Q: What are the two sequences?

A: The target is calmodulin from Hexamita inflata: MGCSPSKVKPVISTAEIDLTQKDIDEMFKQLDVNGDTSISAAEVHSLVTSFGVTVNLKTIQILIYCADKSGDGTIQKKEMKHLVELILNIEKMQEEFSKAVDSDNENDVKIEEFEHMKNKLGWDIEVPKKNLNRIEFQELIMKYIQD

The starting binder is a nanobody, numbered sequentially: DVQLVESGGGLVQAGGSLRVSCAASGRILFINTMGWFRQAPGKEREFVAAIRLGSGSTYYADSVKGRFTISRDSAKNTVYLQMNSLKPEDTAVYYCAAKNVARRKDVGSPEYYQYWGQGTQVTVSS

Structure prediction before any mutation:
């Protein structure tokens, strides 16, 4: 079972995602010209950036860990739906970060704003002891998603 | 990001035909639907046609069924709208639009499309 963290509830529900097997087949066709039935870390990075999401290497590794039920370090077609759902949720979490950023301090989420956001989203996580920039926020959330 | 470039608009007489095209470039891997909307002066933007890139399924507004055909060239990431039996009421700016997998299934609502072209004018004279 991939990462299904009880502490960080998804922001976007599966019902809101318009992803069919034929959509997945089209994505694979465009991702890997040599026709492999699996996706490497580099191809996962390409997919993430195609959604307009900027992530660091650790986040890519956690995404693969969460979606890769076979444990071989690659993503099979059957695992693609879960991977896309994780990526879309990261995108939505970045939107929530942007809403929480103080207009006077556009770079950081303050502790009080983080607490308000987590309560609104139903997250069962510890409130950080300092303000967070966008990268620190992403790393914190991914840590809890990983378990 | 995703860029959409329309071409092929122009002036045509009623009963005539015209083909418009839309080329997509950039981060297109997550795009699952491309379509056409149109807007006449003083009117709201309305759905014309869409195509699901994975399945090839096509969708049409009732006002254009049987006259317009949407198709794609997957090698070029290009979508075409062949417009036959044109009427003066088809006069509008035609916008190409693209929808990603993060949006709802309904392909007829413009709020579900996040990428838009600049539009190409189609004018049908009587």
């Amino acid at each position: 079972m991939g990462c299904s963290p009880s502490k960080v509830k998804p922001v976007i529900s599966t019902a809101e995602i318009d992803l069919t097997q034929k959509d997945i087949d089209e994505m694979f066709k465009q991702l890997d010209v040599n026709g492999d039935t699996s996706i490497s870390a580099a191809e996962v990075h390409s997919l993430v950036t195609s959604f307009g999401v900027t992530v660091n290497l650790k986040t890519i590794q956690i995404l693969i860990y969460c979606a890769d039920k076979s444990g071989d370090g690659t993503i099979q077609k059957k695992e693609m739906k879960h991977l896309v759902e994780l990526i879309l949720n990261i995108e939505k979490m970045q939107e929530e970060f942007s809403k929480a950023v103080d207009s006077d301090n556009e770079n950081d989420v303050k502790i009080e704003e983080f607490e308000h956001m987590k309560n609104k989203l139903g997250w069962d996580i510890e409130v950080p002891k300092k303000n967070l920039n966008r990268i620190e926020f992403q790393e914190l959330i991914m840590k809890y998603i990983q378990d | 990001d995703v860029q959409l470039v329309e071409s092929g608009g122009g002036l045509v007489q009623a009963g005539g035909s015209l083909r418009v095209s839309c080329a997509a470039s950039g981060r297109i891997l997550f795009i699952n639907t491309m379509g056409w909307f149109r807007q006449a002066p003083g009117k709201e933007r309305e759905f014309v046609a869409a195509i699901r890139l994975g399945s090839g399924s096509t969708y049409y507004a009732d006002s254009v069924k049987g006259r317009f055909t949407i198709s794609r060239d997957s090698a070029k990431n290009t979508v075409y709208l062949q417009m036959n039996s044109l009427k003066p009421e088809d006069t509008a700016v035609y916008y190409c639009a693209a929808k990603n997998v993060a949006r709802r299934k309904d392909v007829g609502s413009p709020e579900y499309y996040q990428y838009w072209g600049q539009g190409t004018q189609v004018t049908v004279s009587s």

Structures and binding changes here are all computed, with nothing measured at the bench.

Q: What is the site like?

A: Target L19, M27, L31 and F51 offer hydrophobic surface beside acidic D18, D23 and E26. The nanobody reaches it mainly through its three CDR loops, with V101 against target L19, M27 and F51. This design is our first baseline, which only a better one replaces.

Q: Would L29H+A102P leave binding unaffected?

A: No, predicted binding drops sharply. L29 in CDR1 rests on target Q30, L31 and S50, while A102 in CDR3 only grazes the target. The variant has no reliable pose, so contacts cannot show which substitution matters.

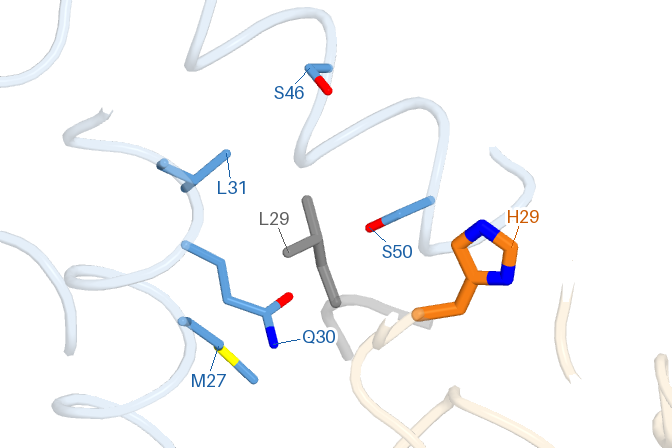
L29H near target Q30, L31 and S50, with the old side chain gray, the new one orange and target residues blue. Dashes in these pictures mark polar contacts in a single prediction; a bond that most other predictions lack is treated as absent in the text.

Q: Would N100S+A102P bind more weakly or more strongly?

A: More strongly, the prediction says, and it becomes the baseline. The pose shifts: P102 takes over V101's backbone hydrogen bond with target D18 and packs against L19, M27, F51 and L88. Proline's rigid, nonpolar ring may suit that hollow. S100 brushes target S50 and F51, where N100 had no steady contact.

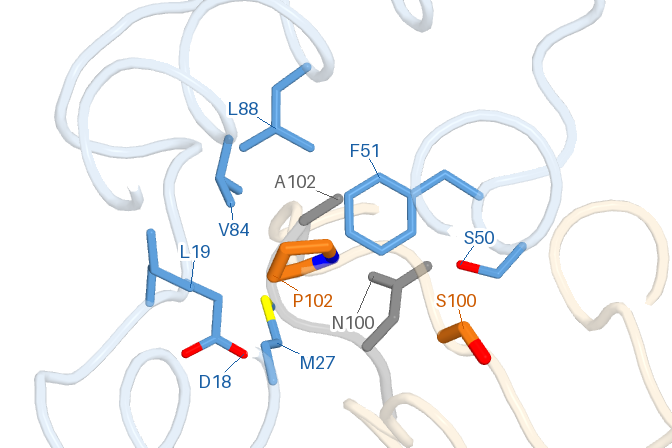
N100S+A102P with target D18, L19, M27, F51 and L88.

Q: Is N32T+P102I a poorer binder?

A: Yes, far poorer in the model, with no dependable pose. It replaces both CDR1's N32, which hydrogen-bonds to target D18, and the proline, so either change could be responsible.

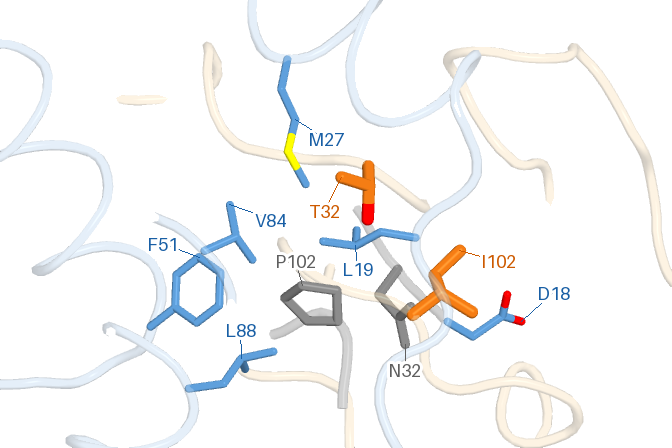
N32T+P102I beside target D18, L19 and F51.

Q: Does V101I+P102L+R104I improve or worsen binding?

A: It greatly worsens predicted binding, and placement is uncertain. V101 now lies against target F51 and E91. R104 forms a salt bridge with target D18 and hydrogen-bonds to the backbone of A15, E16 and I17. Isoleucine cannot supply its charge or side-chain hydrogen bonds.

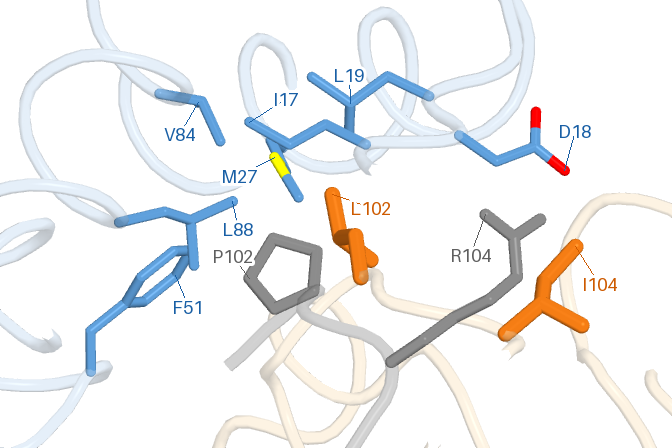
P102L and R104I near target I17, D18 and L19.

Q: Would I28Q+R52K leave binding unchanged?

A: Essentially, as modelled, so the baseline stays. Lysine in CDR2 keeps arginine's salt bridge to target D18 and adds D23, though N32 loses its hydrogen bond. Position 28 remains peripheral. Either positive residue seems workable at 52.

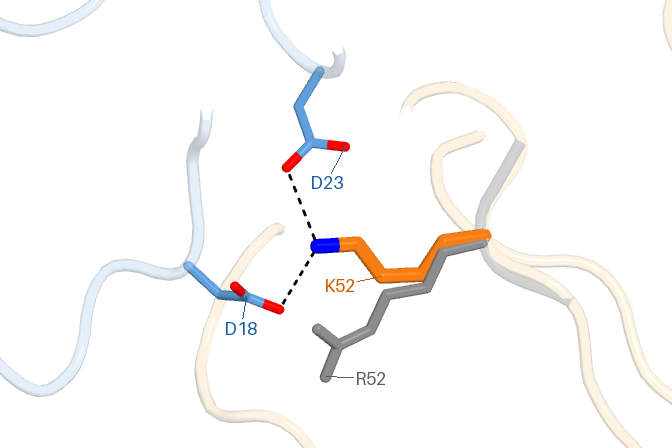
R52K with target D18 and D23, the old binder overlaid on the new pose.

Q: Is R52N+R104I+Y112K weaker or stronger?

A: Most likely much weaker, with no settled pose predicted. Y112 in CDR3 only skims target E95, but both arginines pair with target D18, so removing their charges is a plausible cause.

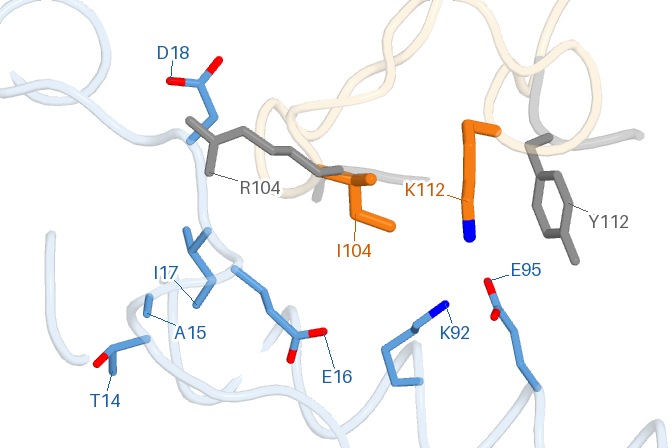
R104I and Y112K near target E16, D18 and E95.

Q: Does L29F+V101H make a poorer binder?

A: Yes, the computed loss is large and the pose unresolved. L29 packs on target Q30, L31 and S46, and V101 on F51 and E91. The bulkier rings may fit poorly, though no contacts confirm it.

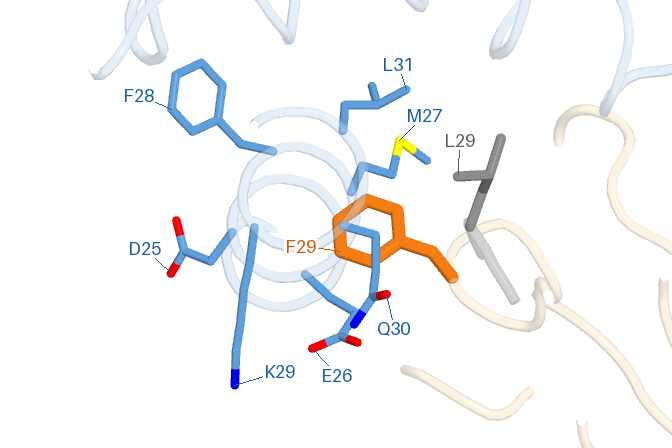
L29F near target Q30 and L31, overlaid on the baseline pose.

Q: Does I28F+F30I+G54Y help or hurt?

A: It hurts predicted binding, and the nanobody docks differently. Y54 in CDR2, formerly a glycine grazing target D23, occupies the hollow P102 fills in the baseline. F28 packs on target Q30, while position 30 keeps M27 but trades D23 for L31 and S50. The rearrangement obscures individual effects.

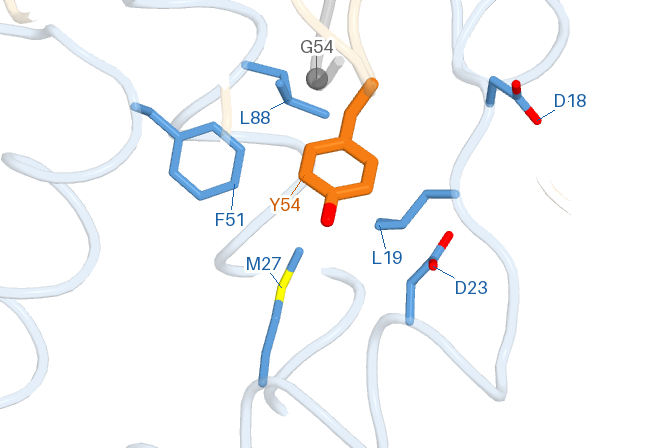
G54Y among target L19, M27, F51 and L88, the old binder overlaid on the new pose.

Q: Is binding indifferent to P102S+Y115L?

A: No, it is expected to fall steeply. In a shifted pose, S102 keeps the backbone bond to target D18 but loses the packing on L19, M27, F51 and L88. Position 115 gives up only a faint touch on target S50, so small, polar serine is the likelier culprit.

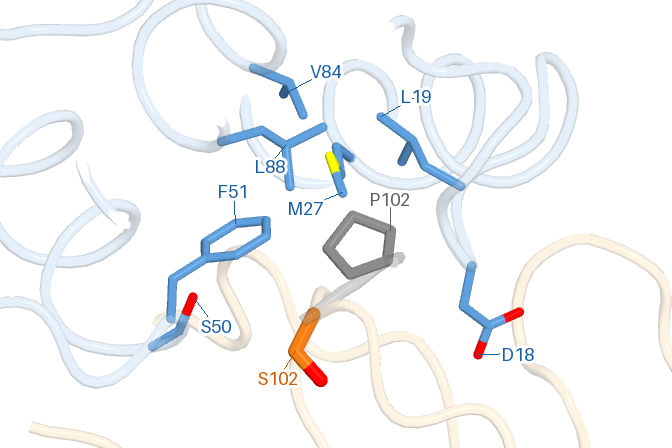
P102S with target D18, L19, M27, F51 and L88.

Q: Would V101I+P102A+D106N bind more weakly or more strongly?

A: Far more weakly by prediction, without a trustworthy pose. D106 in CDR3 has no steady target contact. Alanine offers the hollow less surface and rigidity than proline, which may explain the loss.

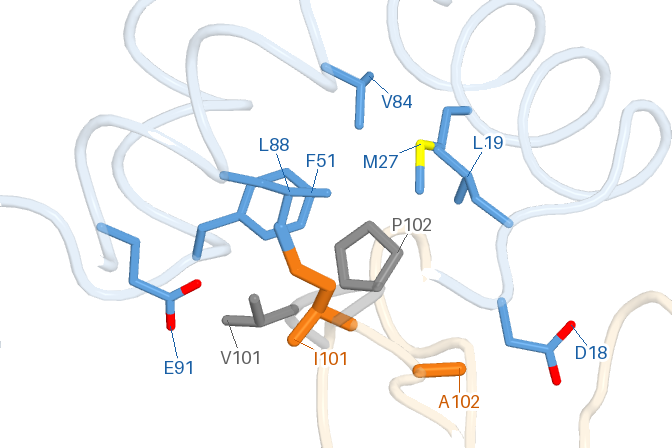
V101I and P102A near target L19, F51 and L88.

Q: Is I28M+G54L a poorer binder?

A: Yes, much poorer in the model, which finds no clear pose. I28 and G54 only graze target Q30 and D23 respectively, so their contacts don't explain this.

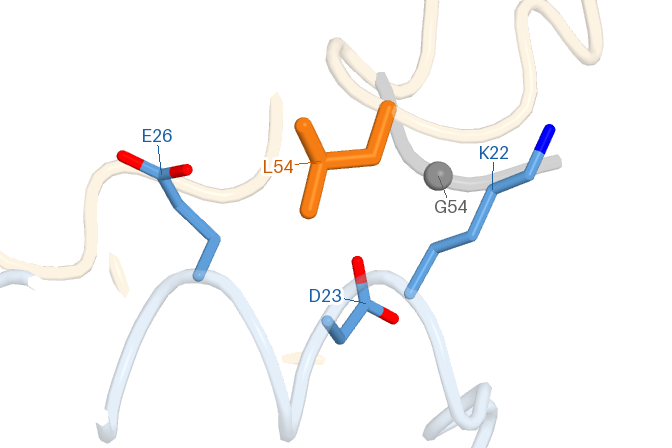
G54L beside target K22, D23 and E26.

Q: Does L29Y+F30L improve or worsen binding?

A: It worsens predicted binding severely, leaving placement unclear. Tyrosine enlarges the residue on target Q30, L31 and S46, while leucine removes the ring on D23 and M27. Either could upset CDR1's fit.

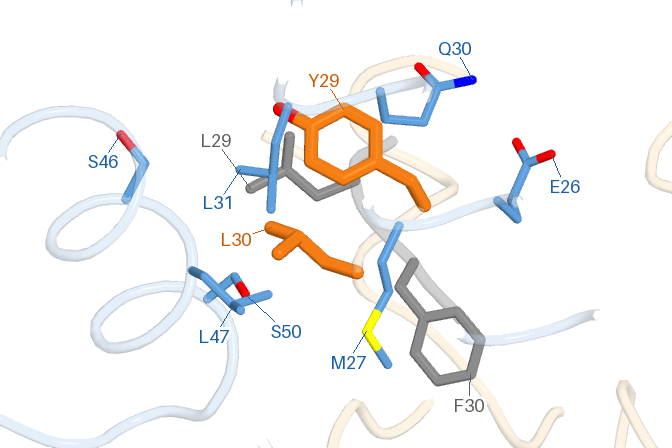
L29Y+F30L near target M27, Q30 and L31, overlaid on the baseline pose.

Q: Would P102I+R104I leave binding as it is?

A: No, computed binding plunges and no convincing pose emerges. Both original residues grip the target around D18. Isoleucine is nonpolar, but offers neither proline's backbone constraint nor arginine's charge.

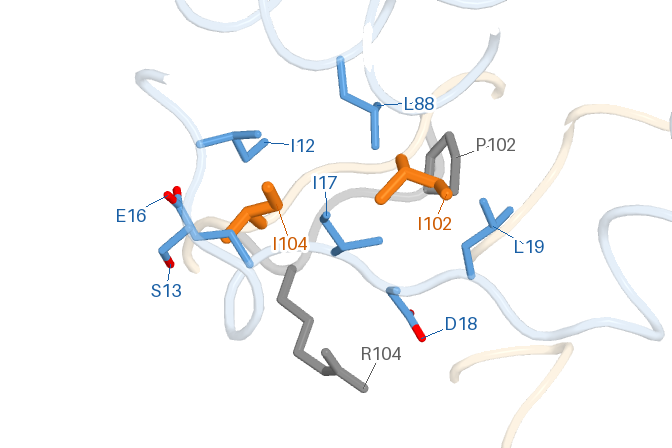
P102I+R104I near target E16, D18 and L19, overlaid on the baseline pose.

Q: Is I28F+V101I weaker or stronger?

A: Stronger, as predicted, and both substitutions enter the baseline. F28 packs on target L31, a contact L29 gives up. I101 retains target F51 and E91 and also reaches L88. Larger nonpolar side chains probably cover these surfaces better. Both also appear in earlier, lower-ranked designs, so context seems to matter.

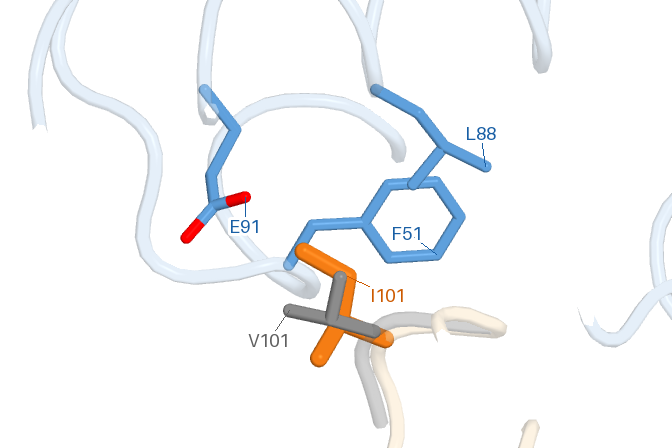
V101I with target F51, L88 and E91.

Q: Does I101V+P102L+R104E give a poorer binder?

A: Yes, far poorer as modelled. CDR3 slips, putting V101 against target D18 and L19, and L102 against F51, L88 and K92. E104 loses arginine's bonds and brings negative charge near target D18. R103 also loses salt bridges to target E16 and E95.

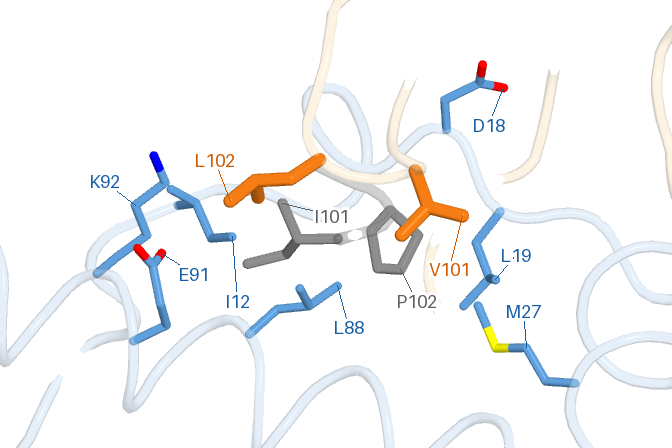
I101V and P102L with target D18, L19, L88 and K92.

Q: Does F30M+S100A help or hurt?

A: It hurts predicted binding badly. M30 keeps target M27 but exchanges D23, E26 and F51 for Q30, L31 and L47, while A100 packs on F51. R104 and Q114 lose hydrogen bonds to the target backbone, suggesting the whole fit is disturbed.

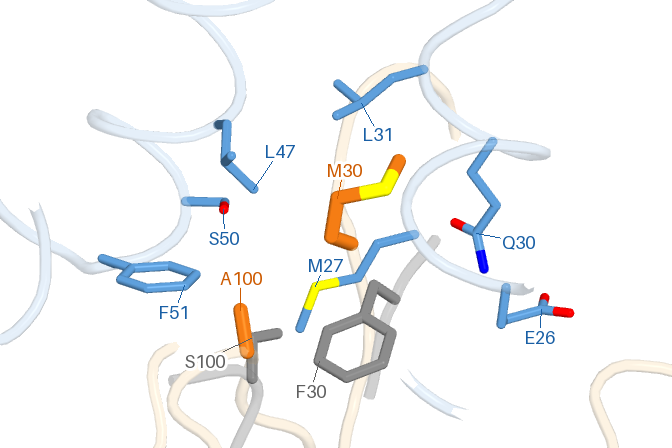
F30M+S100A with target M27, L31, L47 and F51.

Q: Would P102I+Q114N leave binding unaffected?

A: No, a large drop is predicted, with the pose in doubt. Shorter asparagine may miss Q114's hydrogen bond to the target S50 backbone, and every design replacing P102 so far fares badly.

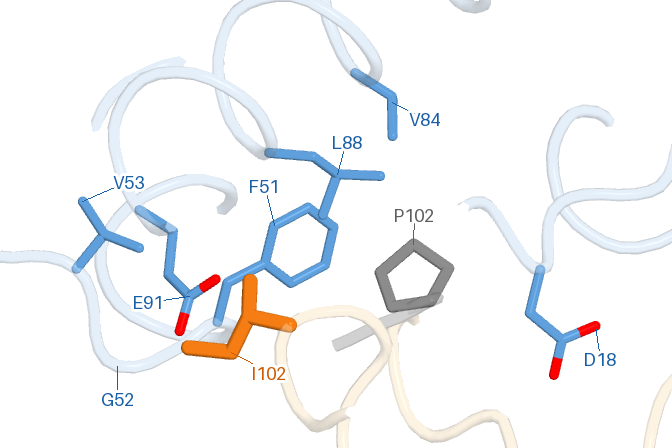
P102I near target D18, F51 and L88, overlaid on the baseline pose.

Q: Would L29H+F30Y+G54Y bind more weakly or more strongly?

A: More strongly in the prediction, and all three are kept. Y30 preserves phenylalanine's packing and adds a hydrogen bond to target D23, plausibly through its hydroxyl. H29 packs on target Q30, which L29 only brushed, and both CDR1 residues hydrogen-bond to it through their backbones. Y54 covers target K22, D23 and E26, which glycine could not. None can be credited alone.

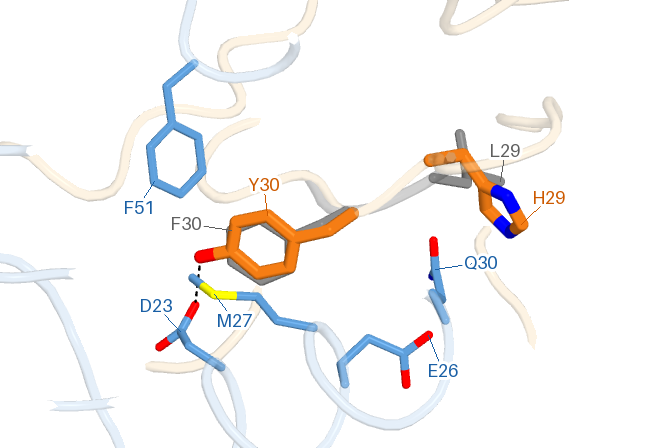
L29H and F30Y with target D23, E26, M27, Q30 and F51.

Q: Which design is best overall?

A: That last one, predicted to bind far better than the start, with a confidently modelled interface. It carries I28F+L29H+F30Y+G54Y+N100S+V101I+A102P.

Its sequence is: DVQLVESGGGLVQAGGSLRVSCAASGRFHYINTMGWFRQAPGKEREFVAAIRLYSGSTYYADSVKGRFTISRDSAKNTVYLQMNSLKPEDTAVYYCAAKSIPRRKDVGSPEYYQYWGQGTQVTVSS

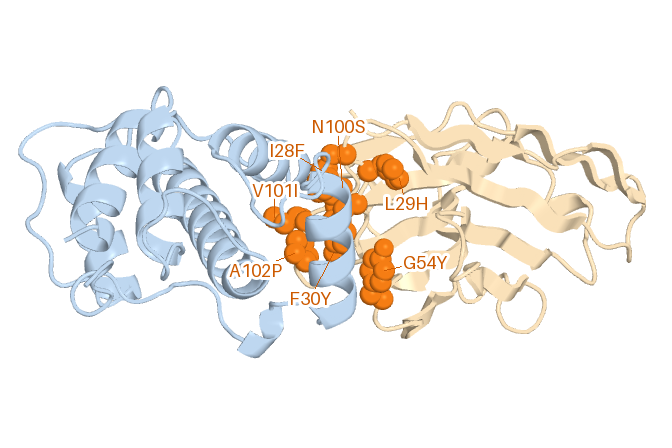
The final complex, target pale blue and binder pale orange, with side chains that differ from the start as orange spheres.

Q: What does this target want from a binder?

A: The predictions favor proline at binder position 102, filling the hollow of target L19, M27, F51 and L88, with nonpolar I101 alongside. They favor aromatic residues at 28, 30 and 54, covering the target from K22 to L31, and hydrogen bonds from H29 and Y30.

Around that core they favor positive charge: R104 and arginine or lysine at 52 for target D18, R103 for E16, E91 and E95, and K105 for E91 and E95. N32 adds hydrogen bonding to target D18.

They disfavor replacing P102, making 104 nonpolar or acidic, and removing the ring at 30. Since substitutions always come in groups here, these preferences are inferences that may depend on the neighboring residues.